# Nanobody variants against a polymerase nucleotidyl transferase domain

The target is a polymerase nucleotidyl transferase domain-containing protein from the Parcubacteria group.

Target sequence: MSEKEKTSQIIKETLIKNGADFVALFGSFARGNEKAGSDVDILVNFKKPISLFDHAGIEIDLENKTGRKVDLVTEKSLSKYMRPFIMNELVTLYEGR

Starting nanobody, numbered sequentially along the chain: QVQLQESGGGLVQPGGSLRLSCAASGFTVSDHTMSWVRQAPGEGREWVSSILGNSGRKYYADSVKGRFTIARDNVKNTLYLLMDSLKSDDTAVYYCAKIAEYYPGGEPRQYWGQGTQVTVSS

Co-folded model of the target and the binder:
């Protein structure tokens, strides 16, 4: 299993366990041009709101498991300026019932 | 076997309206994130709108917000783009896209239709 496949699986499993119903990659991982130092950019939706403390905890957990800096962006926090860039390049990992 | 077929384009005057359709086969439209993307002559592709499969949440580029509506019909398995108050800047080939999905052992793949031409003449 490739490093990208391992990273994607960790992200998917961790976020589902934390109540996500939508998980997708954007940025260099979605485009397939990531480098050894690249952050992992993630768009997520949680069924119920999470606290800022829980959000940070999930980011730290993902960073520990993937070995990469993680930018975890919720659908609610997605700015209208960034939306066309992010939506244009998504790769979905999970779309829950 | 994923197939997407756009239709409904044509020539309209500024201020006019069109409804684009995207007939889908090989998958259920409401289970997947779907997008409309357009490409004007000599330009790159520009994202227009998306609808998320799970939540049905809709997103629009600022250039079309308030004028365009993305919608889907689960019975007909069809994606729509309702276009109002058309401007010359809206002239482009419009593509329906099924957003790329991760799967083990493979490379994520977007699926595109052939496109339908929208021309807004001044």
């Amino acid at each position: 299993m490739s490093e990208k496949e391992k990273t994607s699986q960790i992200i998917k499993e961790t976020l589902i366990k934390n109540g996500a119903d939508f998980v997708a990659l954007f940025g260099s991982f979605a485009r397939g041009n990531e480098k050894a130092g690249s952050d992992v950019d993630i768009l997520v939706n949680f069924k119920k709101p999470i606290s800022l403390f829980d959000h940070a905890g999930i980011e730290i957990d993902l960073e520990n498991k993937t070995g990469r800096k993680v930018d975890l962006v919720t659908e609610k926090s997605l700015s209208k300026y960034m939306r066309p860039f992010i939506m244009n390049e998504l790769v979905t990992l999970y779309e829950g019932r | 076997q994923v197939q997407l077929q756009e239709s409904g384009g044509g020539l309209v005057q500024p201020g006019g309206s069109l409804r684009l359709s995207c007939a889908a086969s090989g998958f259920t439209v409401s289970d997947h994130t779907m997008s409309w993307v357009r490409q004007a002559p000599g330009e790159g592709r520009e994202w227009v709108s998306s609808i998320l499969g799970n939540s049905g949440r809709k997103y629009y580029a600022d250039s079309v917000k308030g004028r365009f509506t993305i919608a889907r019909d689960n019975v007909k398995n069809t994606l729509y783009l309702l276009m109002d108050s058309l401007k010359s800047d809206d002239t482009a080939v419009y593509y329906c896209a099924k957003i790329a999905e991760y799967y083990p052992g493979g490379e994520p793949r977007q699926y595109w239709g052939q496109g339908t031409q929208v021309t807004v003449s001044s």

All structures and binding changes described here are computed predictions, not measurements.

## 1. What does L52R+Q110P do to the starting design?

Predicted affinity holds about level, so the starting design remains the running best. In CDR2, Leu52 only grazes the target, whereas Arg52 rests against target Phe22 and forms a salt bridge with Glu75. In CDR3, Pro110 gives up a faint contact with target Asn88. Losses elsewhere, including a hydrogen bond from binder Ala100 to target Thr92, may offset the new bridge.

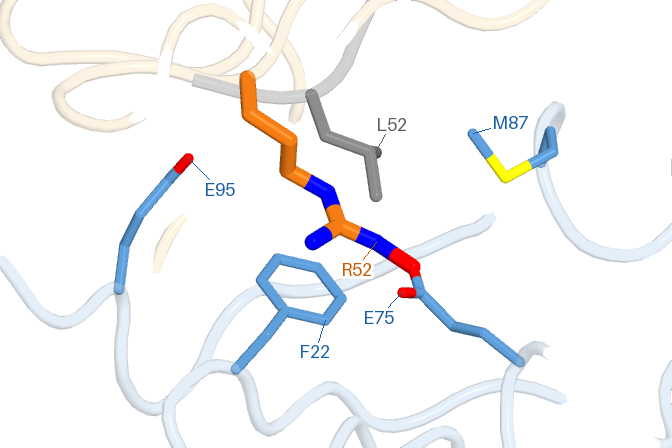
L52R near target Phe22 and Glu75, with the old side chain gray, the new one orange and target residues blue. Only one of the repeated predictions is pictured each time, with dashes for its possible hydrogen bonds; the description keeps to bonds found in a majority of the models.

## 2. How does R57K+E101T fare?

Predicted affinity rises sharply, making this variant the running best. Lys57 in CDR2 keeps the salt bridge that arginine makes with target Glu75. In CDR3, Glu101 sits near the like-charged target Glu95, while the neutral Thr101 hydrogen-bonds to target Thr92. Trading repulsion for a hydrogen bond plausibly helps, although neither substitution is tested alone.

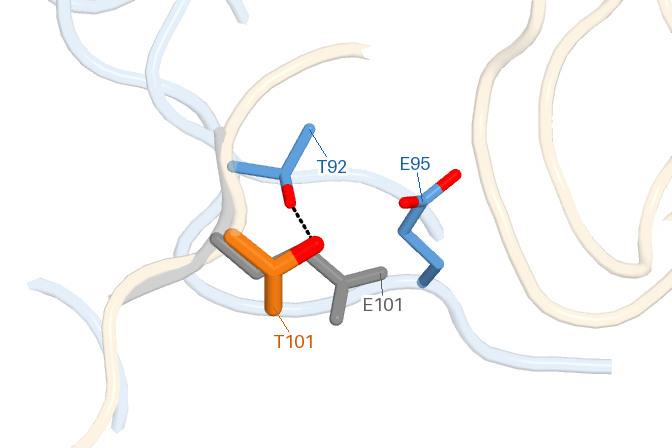
E101T beside target Thr92 and Glu95.

## 3. What comes of L52K+Q110L?

The pair is predicted to diminish binding greatly and is dropped. In the running best, Leu52 lies against target Phe22 and Gln110 hydrogen-bonds to the backbone of target Asn88. Lysine may suit that aromatic neighbour poorly, and a leucine side chain cannot make the bond. The variant has no reliable placement on the target, so both explanations are inferences.

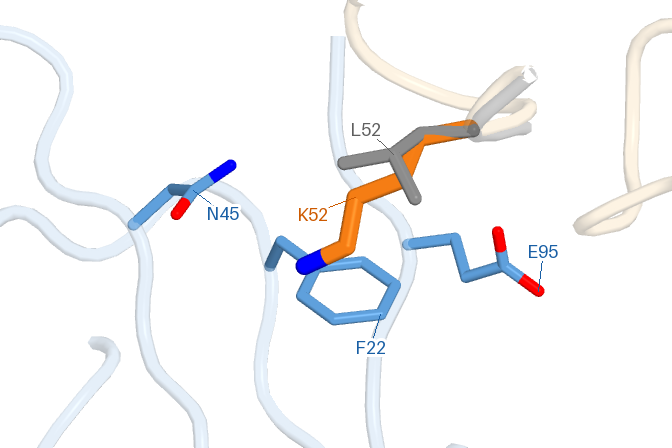
L52K overlaid on the earlier design's pose, near target Phe22, Asn45 and Glu95.

## 4. How does D31N+Y59R compare?

Predicted affinity falls steeply, and the running best stands. Asp31 in CDR1 forms a salt bridge with target Arg97, which neutral asparagine cannot keep. Tyr59 in CDR2 hydrogen-bonds to target Asn45 and lies against Glu75, Arg83 and Met87. An arginine there might be repelled by target Arg83, but the modelled complex is too uncertain to tell.

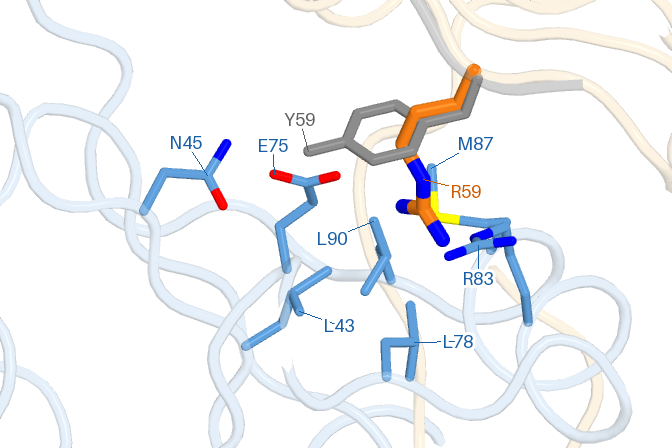
Y59R overlaid on the earlier design's pose, among target Asn45, Glu75, Arg83 and Met87.

## 5. What happens with S30G+K57R?

This variant is predicted to boost binding and becomes the running best. Binder position 30, in CDR1, makes no lasting contact either way. Where Lys57 pairs with target Glu75 alone, Arg57 now bridges Asp21 and Glu75 and leans on Asn45. Arginine's broad charged group may span the two acids better, though a contribution from Gly30 cannot be excluded.

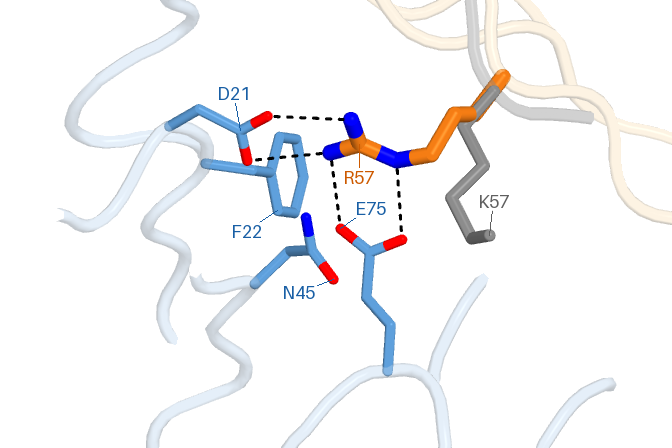
K57R with target Asp21, Asn45 and Glu75.

## 6. What is the effect of R57Y?

Predicted affinity falls, so Arg57 stays. Tyr57 still touches target Asn45 but loses the salt bridges to Asp21 and Glu75. This acidic patch appears to favor a positive partner, which both arginine and lysine supply.

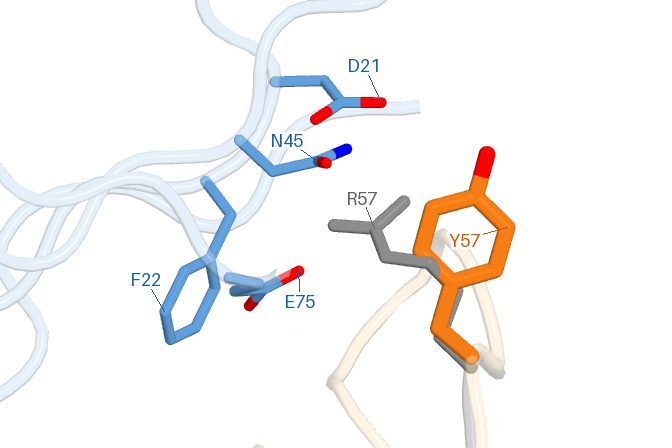
R57Y with target Asp21, Asn45 and Glu75.

## 7. How does T101M fare?

It is predicted to diminish binding severely, and Thr101 is retained. Methionine lacks the hydroxyl that bonds to target Thr92, and its longer side chain may fit poorly beside that strand. No dependable bound structure emerges to confirm this.

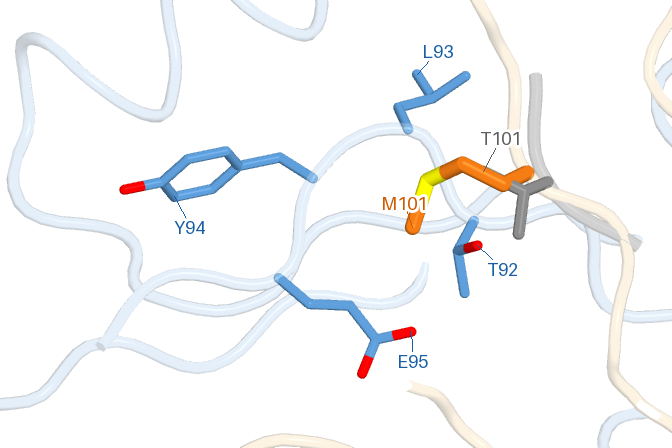
T101M alongside target Thr92, Leu93, Tyr94 and Glu95.

## 8. What does G106V do?

Predicted affinity rises, and Val106 joins the running best. Neither glycine nor valine at this CDR3 position contacts the target consistently, although binder Asn54 gains a contact with target Gly96. The contacts do not readily explain the gain; valine may restrict the loop's flexibility.

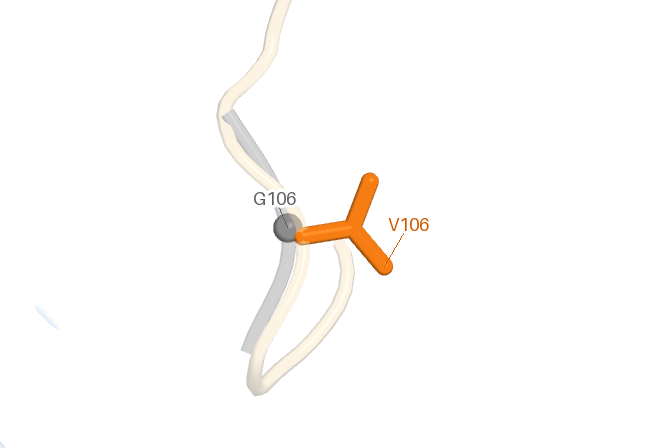
G106V, with no target residue close enough to draw.

## 9. What comes of T101I+G105A?

Predicted affinity falls a long way, and neither substitution is kept. Isoleucine is branched like threonine but has no hydroxyl for target Thr92. The backbone of binder Gly105 hydrogen-bonds to Glu5 on a target helix, perhaps in a shape that alanine disfavors. With the variant's placement unresolved, either change could be responsible.

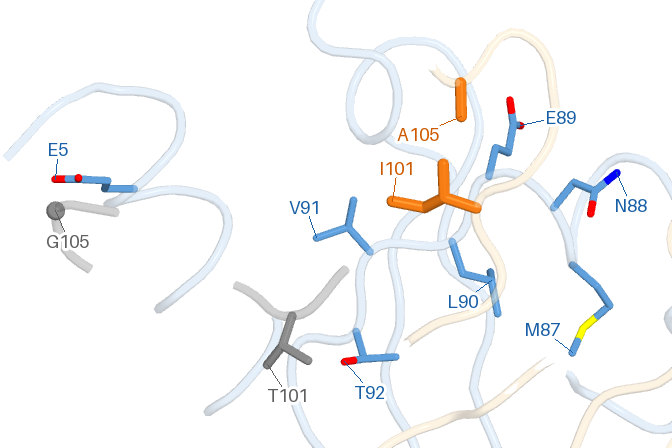
T101I+G105A overlaid on the earlier design's pose, with target residues including Glu5 and Thr92.

## 10. How does S50R compare?

This substitution is predicted to diminish binding greatly and is set aside. Ser50 in CDR2 only brushes target Met87. A long, charged arginine may find too little room by this nonpolar residue, though its own contacts cannot be modelled reliably.

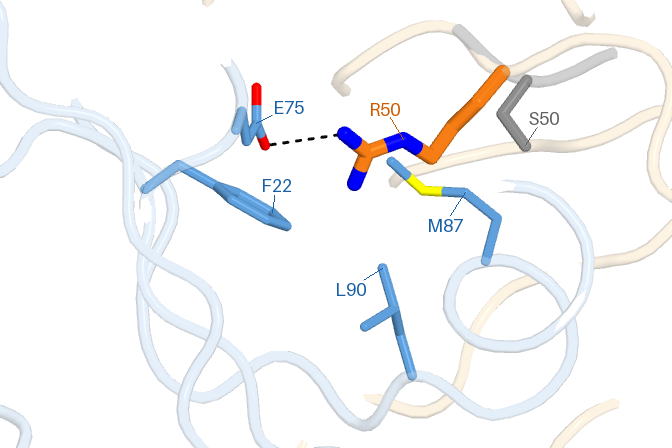
S50R near target Phe22, Glu75, Met87 and Leu90.

## 11. What happens with G53R?

Predicted affinity falls sharply, leaving the running best unchanged. Gly53 in CDR2 hydrogen-bonds through its backbone to target Glu95. The variant finds no convincing fit, possibly because a large side chain obstructs that close approach despite its complementary charge.

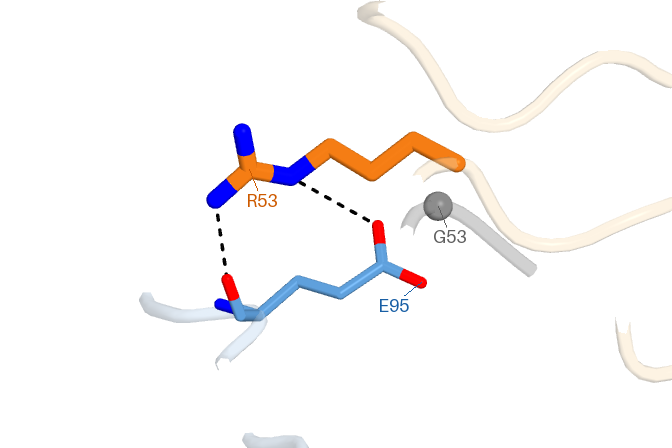
G53R beside target Glu95.

## 12. What is the effect of G105K+Q110R?

Together they are predicted to diminish binding, so neither is carried forward. Arg110 preserves glutamine's hydrogen bond to the backbone of target Asn88, but Lys105 loses glycine's backbone bond to target Glu5 and makes no lasting replacement. Other CDR3 contacts shift, and binder Asn54 loses its packing against target Glu95 and Gly96. Altered loop seating may account for the decline.

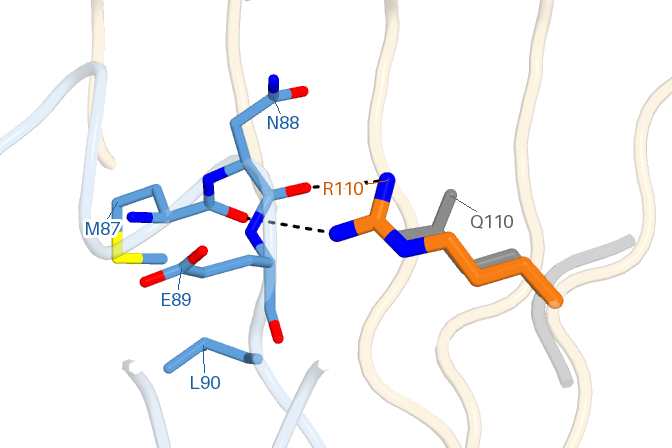
Q110R near target Met87, Asn88, Glu89 and Leu90.

## 13. How does G53V+N54F fare?

Predicted affinity falls heavily, and the pair is discarded. Next to Gly53, binder Asn54 hydrogen-bonds to the backbone of target Glu95 and nestles against Glu95, Gly96 and Arg97. Bulky nonpolar residues probably suit this polar stretch badly, but no trustworthy structure shows what each does.

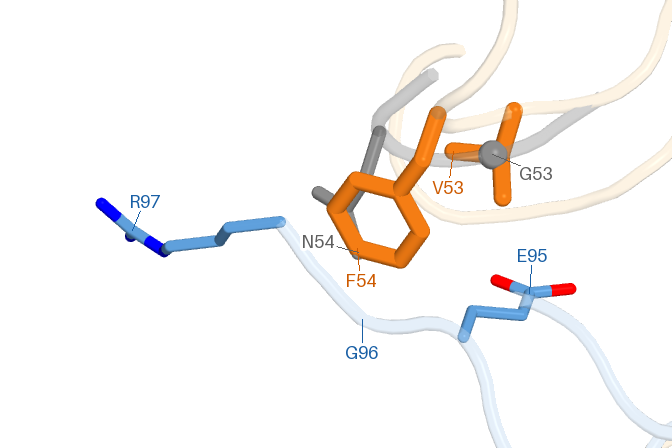
G53V+N54F by target Glu95, Gly96 and Arg97.

## 14. What does N54D do?

It is predicted to diminish binding drastically, so Asn54 remains. Aspartate is similar in size, but its side chain cannot donate a hydrogen bond and would bring negative charge near target Glu95. Either could explain why the variant has no well-defined binding arrangement.

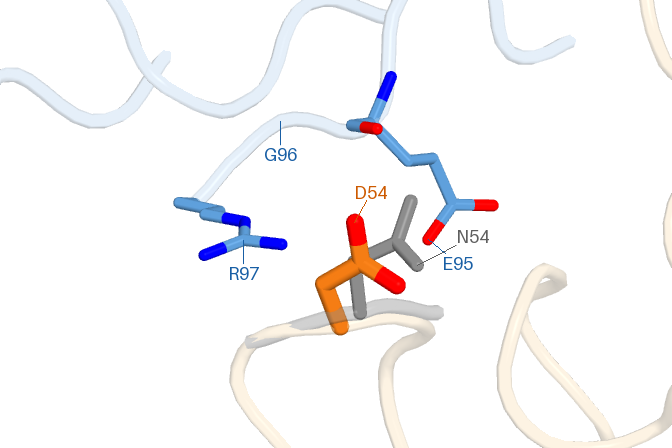
N54D by target Glu95, Gly96 and Arg97.

## 15. What comes of Y59T+I99E?

Predicted affinity falls far below that of the running best, which is kept. Binder Tyr59 now hydrogen-bonds to target Glu75 and rests on Arg83, both probably beyond threonine's reach. Ile99 in CDR3 meets target Leu90, a nonpolar partner ill suited to glutamate. The variant's own contacts are uncertain, and the two effects cannot be separated.

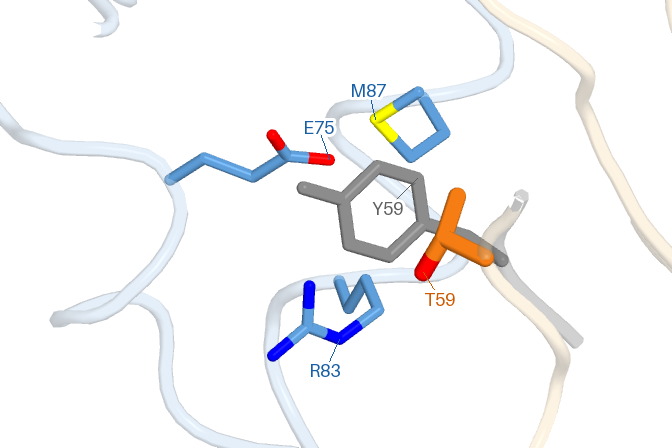
Y59T near target Glu75, Arg83 and Met87.

## 16. How does Y59F+Y102R compare?

This pair is predicted to diminish binding greatly and is not adopted. Phe59 lacks the hydroxyl that bonds to target Glu75. Tyr102 in CDR3 lies against target Glu5, Ser8 and Leu93 while pairing backbone to backbone with Thr92. Arginine may replace that ring poorly, but without a credible bound structure or single substitutions, the cause stays open.

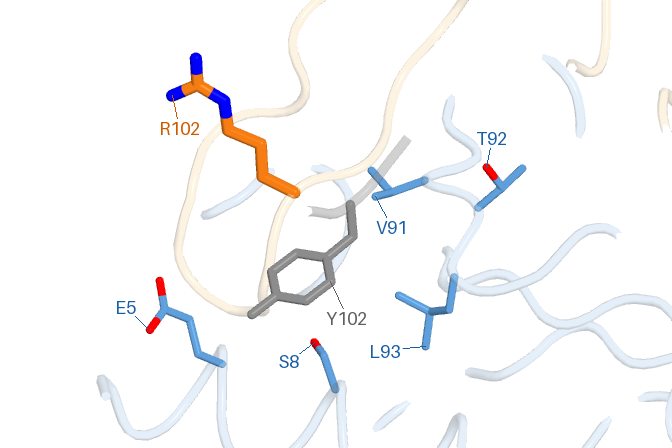
Y102R overlaid on the earlier design's pose, near target Glu5, Ser8, Thr92 and Leu93.

## Which design ranks highest?

Variant 8 does, with predicted affinity far above that of the start. It carries S30G+E101T+G106V, position 57 having returned to arginine.

Final sequence: QVQLQESGGGLVQPGGSLRLSCAASGFTVGDHTMSWVRQAPGEGREWVSSILGNSGRKYYADSVKGRFTIARDNVKNTLYLLMDSLKSDDTAVYYCAKIATYYPGVEPRQYWGQGTQVTVSS

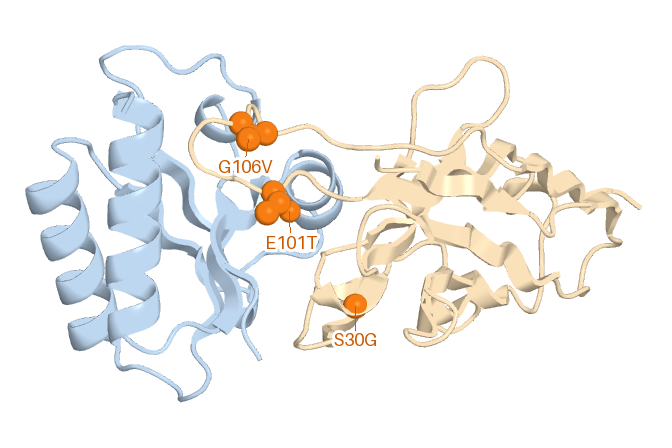
The whole final complex, with the target pale blue, the binder pale orange and side chains that differ from the start as orange spheres.

## What does this target want from a binder?

The predictions favor a CDR3 that runs along the target strand around Thr92, with binder Ala100 and Tyr102 making backbone hydrogen bonds. Position 101 does best with the small, hydroxyl-bearing threonine; variants with an acid or a larger nonpolar residue rank lower. Binder Ile99, Pro108 and Tyr102 cover target Leu90, Val91 and Leu93, respectively, and valine is preferred to glycine at binder position 106 without any lasting contact.

In CDR2, the predictions favor Gly53 and a neutral Asn54 beside target Glu95, a positive Arg57 between target Asp21 and Glu75, and serine over arginine at binder position 50. The best design also keeps Asp31 paired with target Arg97, Tyr59 by target Glu75 and Arg83, and framework Trp47 against the target helix from Arg83 to Asn88, though none is tested alone.

The models argue against crowding binder positions 50 and 53, placing acids near target Glu95, or removing side chains that supply hydrogen bonds. Positive charge appears useful where it reaches an acidic partner without disturbing close backbone contacts.